User: The target is a bacterial DUF433 domain-containing protein, possibly just one domain of it, and the site is a mostly helical surface. The binder is a nanobody, numbered sequentially along its chain.

Target sequence: MFDRITFDPKIMGGRACIRGMRITVSLVVSLVANGMSVQEILAAYPYLEAEDIKASLQYQLSTSML

Starting nanobody: QVQLVESGGGLVQAGDSLRLSCAASGLSSSKNIMGWFRQAPGREREFVASISRSGGVIYGTDSVKGRFAISRDNAKNTMYLQMNSLKPEDTAVYYCAAVTLNPSGSLSTYWGQGTQVTVSS

Predicted starting complex, target first:
Amino acid sequence: MFDRITFDPKIMGGRACIRGMRITVSLVVSLVANGMSVQEILAAYPYLEAEDIKASLQYQLSTSML
Amino acid sequence: QVQLVESGGGLVQAGDSLRLSCAASGLSSSKNIMGWFRQAPGREREFVASISRSGGVIYGTDSVKGRFAISRDNAKNTMYLQMNSLKPEDTAVYYCAAVTLNPSGSLSTYWGQGTQVTVSS
Repeated sequence: MFDRITFDPKIMGGRACIRGMRITVSLVVSLVANGMSVQEILAAYPYLEAEDIKASLQYQLSTSML
Repeated sequence: QVQLVESGGGLVQAGDSLRLSCAASGLSSSKNIMGWFRQAPGREREFVASISRSGGVIYGTDSVKGRFAISRDNAKNTMYLQMNSLKPEDTAVYYCAAVTLNPSGSLSTYWGQGTQVTVSS
């Protein structure tokens, strides 16, 4: 169970988000793909935790195997 | 067309090392993340490690972090997983995966077919 990944129709149209915030999994994954380090991401998005970044990568990679 | 091909799996004894490789072809975007997942029989797929083209590394658990080392050769579009001090609980099919950031801003994800790693005691 991905406790950090939330789906709420009222938030970003029900897209996968981080802990009920208006921050999508795809945004976080895009930051990493663009070359940002974990430390740079956390500095730019202080609401995020290192575990959120890990969870986002794990979720994004896992779901595309559907 | 993107293809990910894993290699390096096999049957080894506890305490041994293995090096897995994942050769990627057809990746059109330089903005990508490559990673390893594993799945043991009867268990959910587990995140092992990921690495971006800039070299940023994320490991799934502390146990893996201490024993496994992920690396990549950007010129060859090849990712490696060095697995040391292997334990029977590391037995699984190991999958290579990649996520690319397309110019549109969308993400595309690709998977290999997997390579079996079996660690006997």

How do they meet?

Expert: The nanobody's CDR loops and framework lie against target residues from Ser26 to Val38 and from Lys54 to Met65. All structures and binding changes here are computed by a model rather than measured. Each trial is compared with the baseline, the best design so far.

User: The first trial is K31V+I33V, in CDR1. Lys31 hydrogen-bonds to target Asn34, and Ile33 rests against target Val32 and Ala33. What happens?

Expert: Predicted binding is weaker. Binder Val33 keeps both contacts, but Val31 has no lasting partner. Losing the bond to target Asn34 may be the cost, though the two changes are not separated.

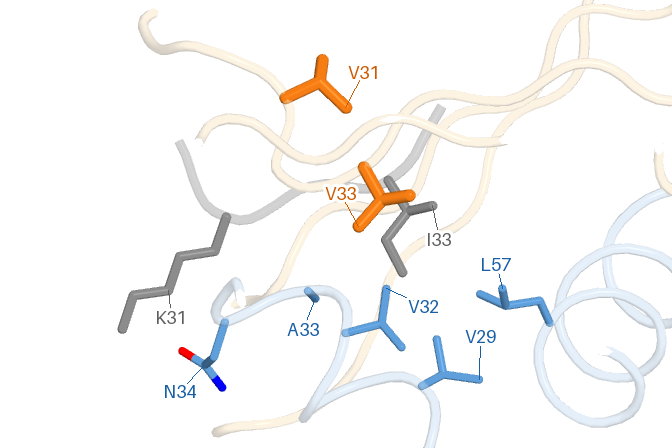
K31V+I33V near target Val32, Ala33 and Asn34, with old side chains gray, new ones orange and target residues blue. In every panel, a dashed line is a polar contact in that particular model; only those that persist from model to model count as bonds in the text.

User: What about K31T alone, replacing that same partner of target Asn34?

Expert: Computed binding goes down, and Thr31 makes no stable contact. Threonine can hydrogen-bond, but probably lacks the reach of lysine.

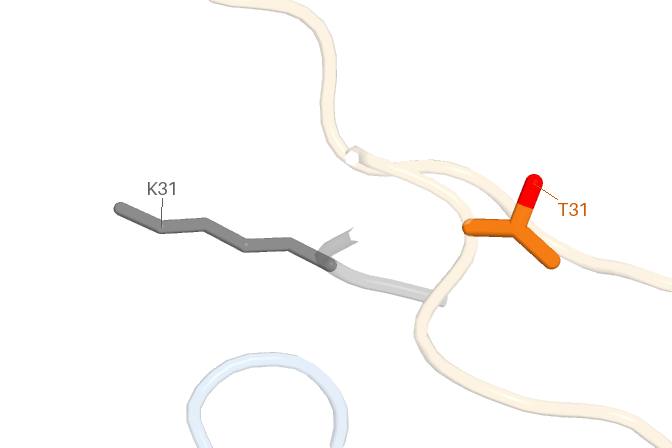
K31T, with the old binder overlaid on the new pose and no target residue near enough to draw.

User: Next is N32L+L107S. Binder Asn32 only grazes target Ala33, while Leu107 in CDR3 sits against target Ser26, Val29 and Gln60.

Expert: The pair is predicted to be harmful. The model cannot place this nanobody with confidence, so its contacts are unknown. Serine may be too small and polar to replace leucine's packing, but either change could be responsible.

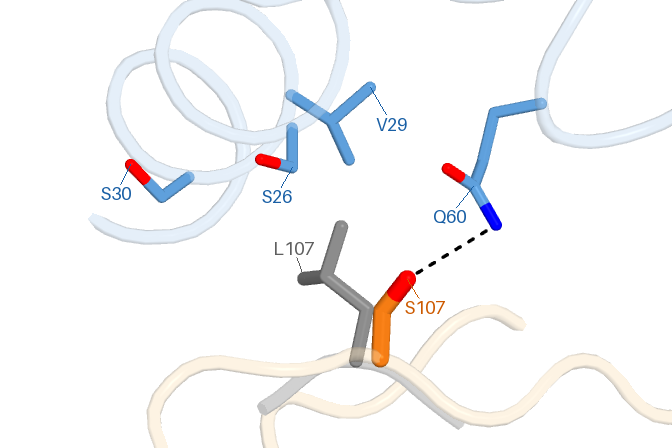
L107S with target Ser26, Val29, Ser30 and Gln60.

User: And A98I+T109Y, in CDR3? Ala98 brushes target Leu61, and Thr109 lies against target Leu61 and Ser64.

Expert: Predicted binding is about the same, so the baseline stays. Ile98 finds no steady partner. Tyr109 hydrogen-bonds to target Gln60 and keeps Ser64, but leaves Leu61, while binder Leu107 loses Gln60. Gains and losses may cancel.

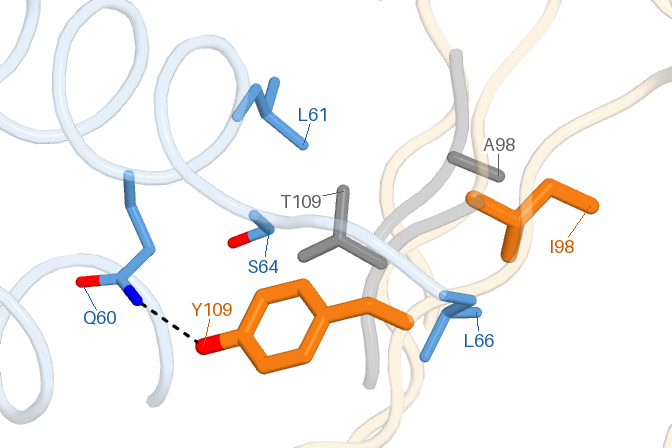
A98I+T109Y with target Gln60, Leu61, Ser64 and Leu66.

User: How does S52R+V99P fare? Ser52 in CDR2 has only a faint contact with target Val32, and Val99 in CDR3 leans on target Val29 and Leu61.

Expert: Computed binding goes down sharply, and no reliable pose emerges. Proline removes a backbone hydrogen-bond donor and could distort CDR3, while arginine brings bulk and charge beside a nonpolar residue. Either might explain it.

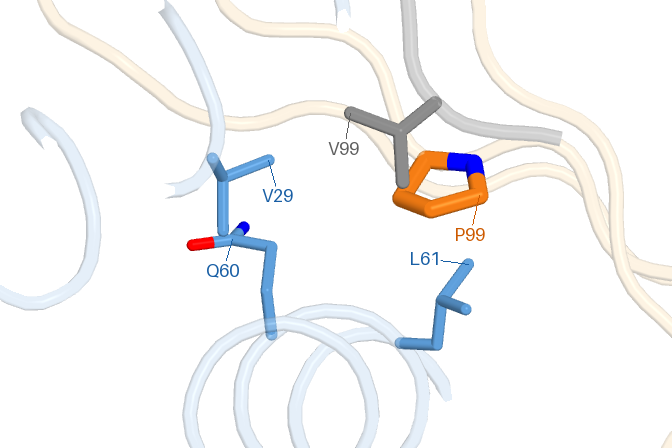
V99P, overlaid on the earlier design's pose, with target Val29, Gln60 and Leu61.

User: Consider Y59P+T109N. Tyr59 in CDR2 just skims target Lys54, and Thr109 again starts against target Leu61 and Ser64.

Expert: Predicted binding is stronger, and this pair enters the baseline. Pro59 still only skims target Lys54, but Asn109 hydrogen-bonds to both the backbone and side chain of target Gln60. A short amide, able to donate and accept, seems suited to this polar spot. Binder Ile33 also gains target Leu57, and Ile58 gains target Val32, so proline may contribute indirectly.

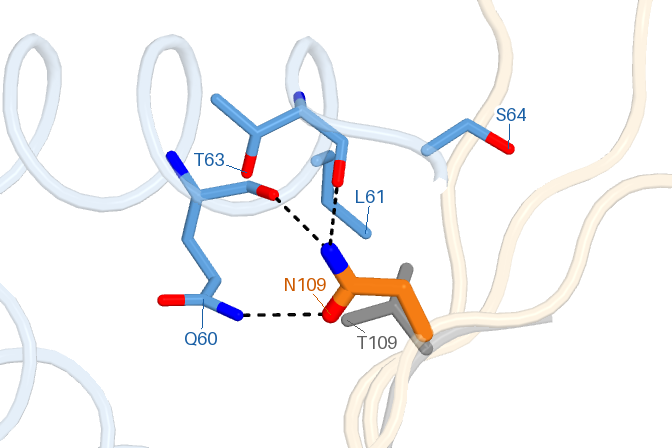
T109N with target Gln60, Leu61, Thr63 and Ser64.

User: What does S30W+S52T do? Binder Ser30 has no regular contact, and Ser52 grazes target Val32.

Expert: It is predicted to be harmless but brings no gain, so it is dropped. Trp30 stays out of contact and Thr52 still only grazes target Val32. Some packing shifts elsewhere, but neither side chain seems to add anything.

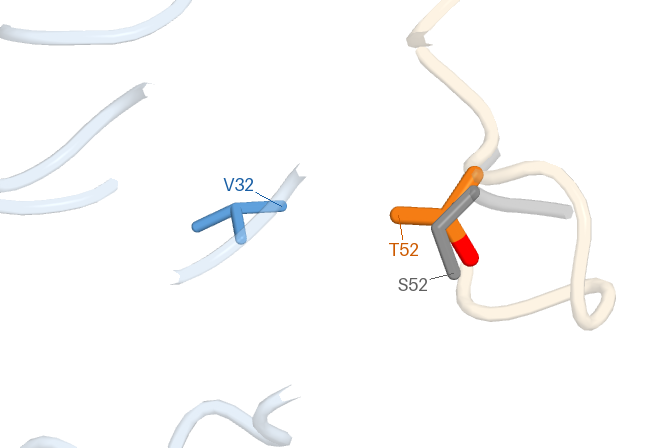
S52T beside target Val32.

User: And S28T? Binder Ser28, in CDR1, has no lasting contact with the target.

Expert: Computed binding hardly moves, and the baseline stands. Thr28 has no partner either, so the extra methyl group probably has nothing to act on.

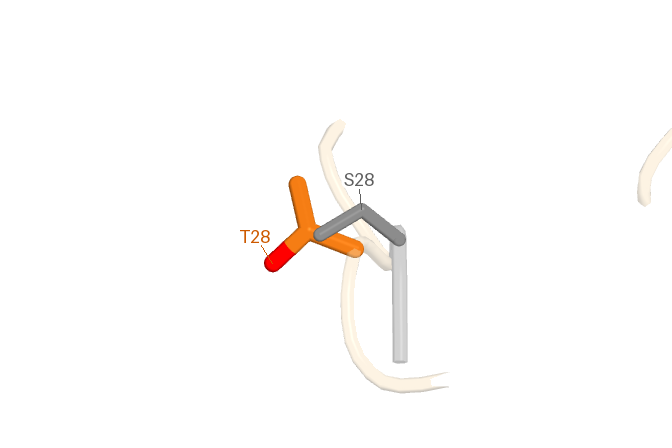
S28T, with no target residue close enough to show.

User: Then N102G, in CDR3. Asn102 makes no steady contact with the target.

Expert: This change is predicted to be helpful and joins the baseline. Gly102 has no contact itself, but binder Leu101 gains target Ala33, and Asn109 adds packing on target Leu61 and a hydrogen bond to Ser64. Binder Val99 loses target Val29. Glycine allows backbone angles that other residues resist, which may let the loop settle better.

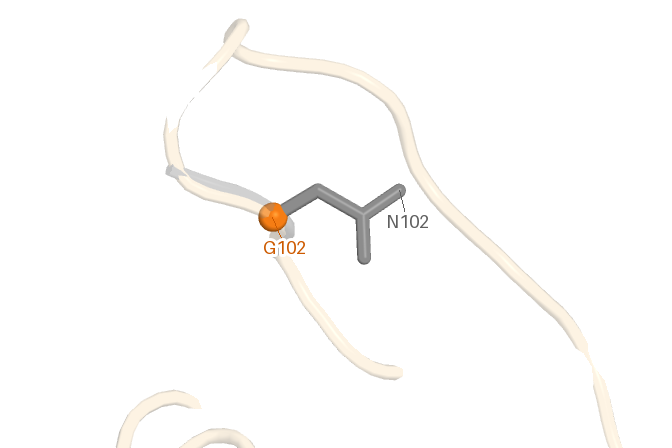
N102G, with no target residue in drawing range.

User: What about A97K? Ala97, at the base of CDR3, now rests on target Leu61.

Expert: Predicted binding is much weaker. Lys97 keeps that contact and hydrogen-bonds to the backbone of target Gln60 and Leu61. However, binder Phe47 loses target Lys54, and Ile58 loses target Val32 and Val38. A long, charged chain in this snug spot probably shifts the nanobody, costing more than the new bonds repay.

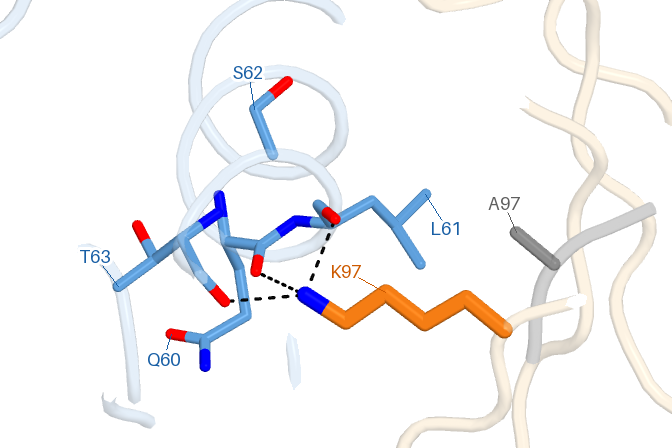
A97K with target Gln60, Leu61, Ser62 and Thr63.

User: How about N32Y, where binder Asn32 lightly touches target Ala33?

Expert: Computed binding goes down. Tyr32 touches target Ala33 just as lightly, and the contacts do not explain the drop.

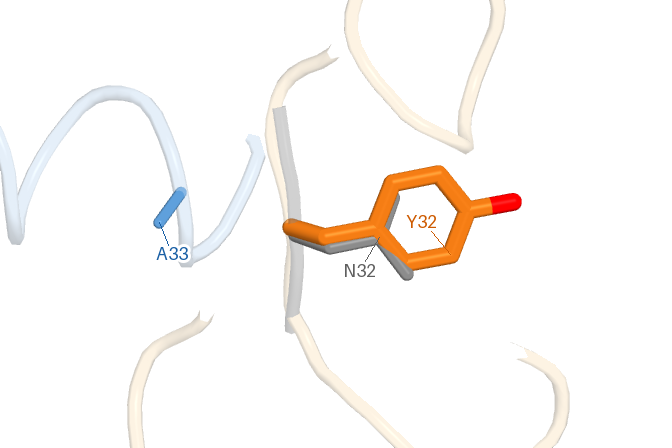
N32Y beside target Ala33.

User: Next is K31L+I58N. Lys31 bonds to target Asn34, and Ile58 in CDR2 lies against target Val32, Val38, Lys54 and Leu57.

Expert: The pair is predicted to be very harmful. Leu31 contacts target Ala33 and Asn34 without a hydrogen bond, and Asn58 keeps target Lys54 and Leu57 but loses both valines. A polar amide likely suits that greasy patch poorly, though the lost lysine may share the blame.

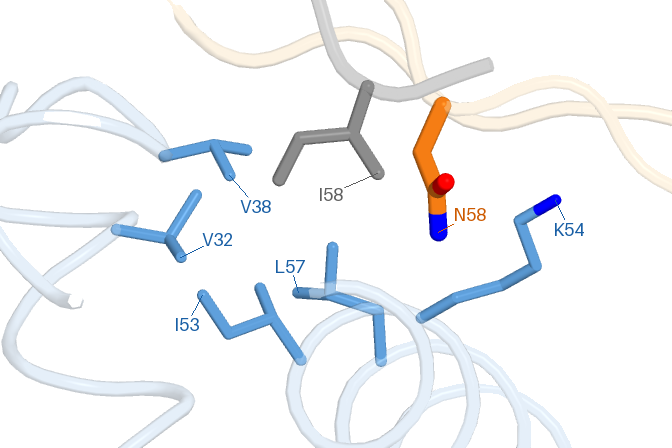
I58N with target Val32, Val38, Ile53, Lys54 and Leu57.

User: And K31L+L107T? It replaces the same lysine, along with the leucine that meets target Ser26, Val29 and Gln60.

Expert: Predicted binding is far weaker. Leu31 holds no stable contact here. Thr107 hydrogen-bonds to target Gln60 but gives up Ser26 and Val29, and binder Asn109 loses its bond to target Thr63. Position 107 may need nonpolar bulk, although both of its substitutions come paired with another change.

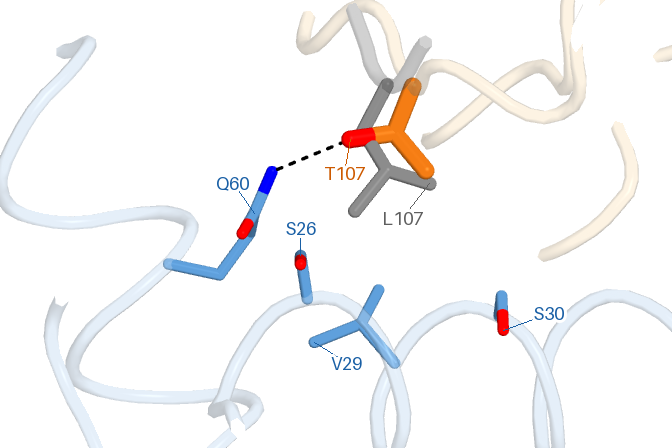
L107T with target Ser26, Val29, Ser30 and Gln60.

User: What does I33T do? Binder Ile33 sits against target Val32 and Ala33.

Expert: Computed binding is essentially level, and the baseline keeps isoleucine. Thr33 retains target Val32 but not Ala33, while binder Asn32 gains a backbone-to-backbone hydrogen bond with target Ala33. Threonine's branched shape and that bond may make up for the lost packing.

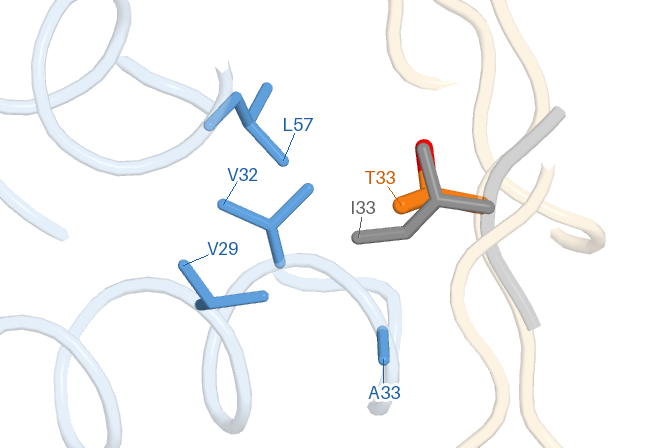
I33T with target Val29, Val32, Ala33 and Leu57.

User: Take G35F+S52Q. Binder Gly35 in CDR1 has no steady contact, and Ser52 brushes target Val32 and the target's own Gly35.

Expert: Computed binding goes up greatly, making this the baseline. Phe35 settles against target Leu57 and Leu61, plausibly filling space that glycine leaves empty. Gln52 contacts target Val32 and hydrogen-bonds to the backbone of Val32 and Met36, which serine and threonine seem too short to reach. Both look useful, but their shares cannot be separated.

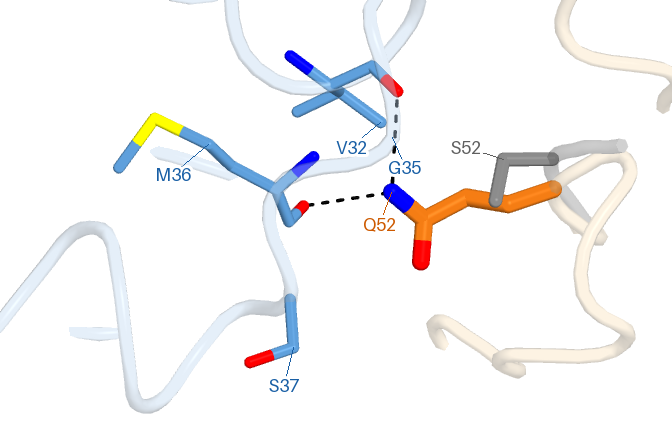
S52Q with target Val32, Gly35, Met36 and Ser37.

User: And N32Q? Binder Asn32 still only grazes target Ala33.

Expert: The change is predicted to be harmless, without improving on the baseline. Gln32 grazes the same residue, and binder Leu101 loses its contact there. A similar amide seems tolerated where tyrosine is not.

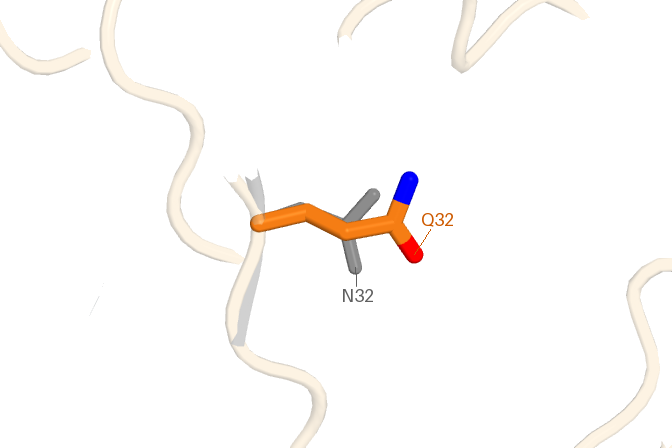
N32Q, with no target residue near enough to appear.

User: Which design is best overall?

Expert: The one carrying G35F+S52Q+Y59P+N102G+T109N. Its predicted binding is far stronger than the starting nanobody's, and its interface is modelled with confidence.

Final sequence: QVQLVESGGGLVQAGDSLRLSCAASGLSSSKNIMFWFRQAPGREREFVASIQRSGGVIPGTDSVKGRFAISRDNAKNTMYLQMNSLKPEDTAVYYCAAVTLGPSGSLSNYWGQGTQVTVSS

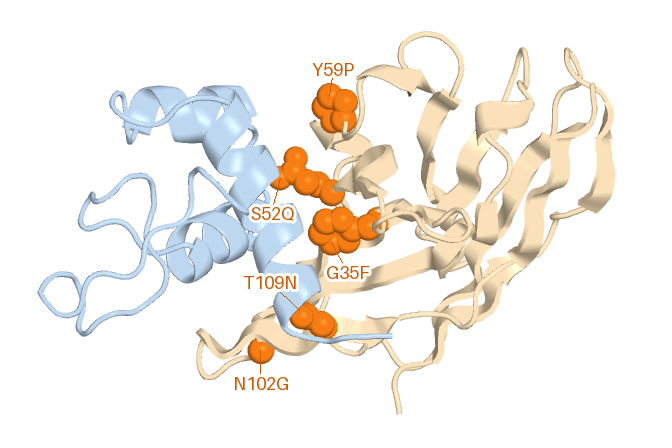
The whole final complex, with the target pale blue, the binder pale orange and side chains that differ from the start as orange spheres.

User: What does this target want from a binder?

Expert: The predictions favor a nonpolar core with hydrogen bonds around its edge. Target Leu61 is the hub, met by binder Phe35, Phe37, Ala97, Val99 and Trp111, with Phe35 also covering target Leu57. Binder Ile58 covers target Val32, Val38 and Leu57, Leu107 covers target Ser26 and Val29, and Phe47 lies against target Lys54 and Gln58.

At the edge, they favor polar side chains of the right length: lysine at binder position 31 for target Asn34, glutamine at 52 for the backbone of target Val32 and Met36, and asparagine at 109 for target Gln60, Thr63 and Ser64. Glycine at binder position 102 is favored too, perhaps through loop shape, while position 33 accepts isoleucine or threonine.

They argue against replacing binder Lys31, or placing lysine at 97 or tyrosine at 32. Small polar residues at 58 or 107, arginine at 52 and proline at 99 also look risky, though that evidence comes only from paired changes. In these models, a new hydrogen bond is a poor trade when it costs nonpolar packing across the site.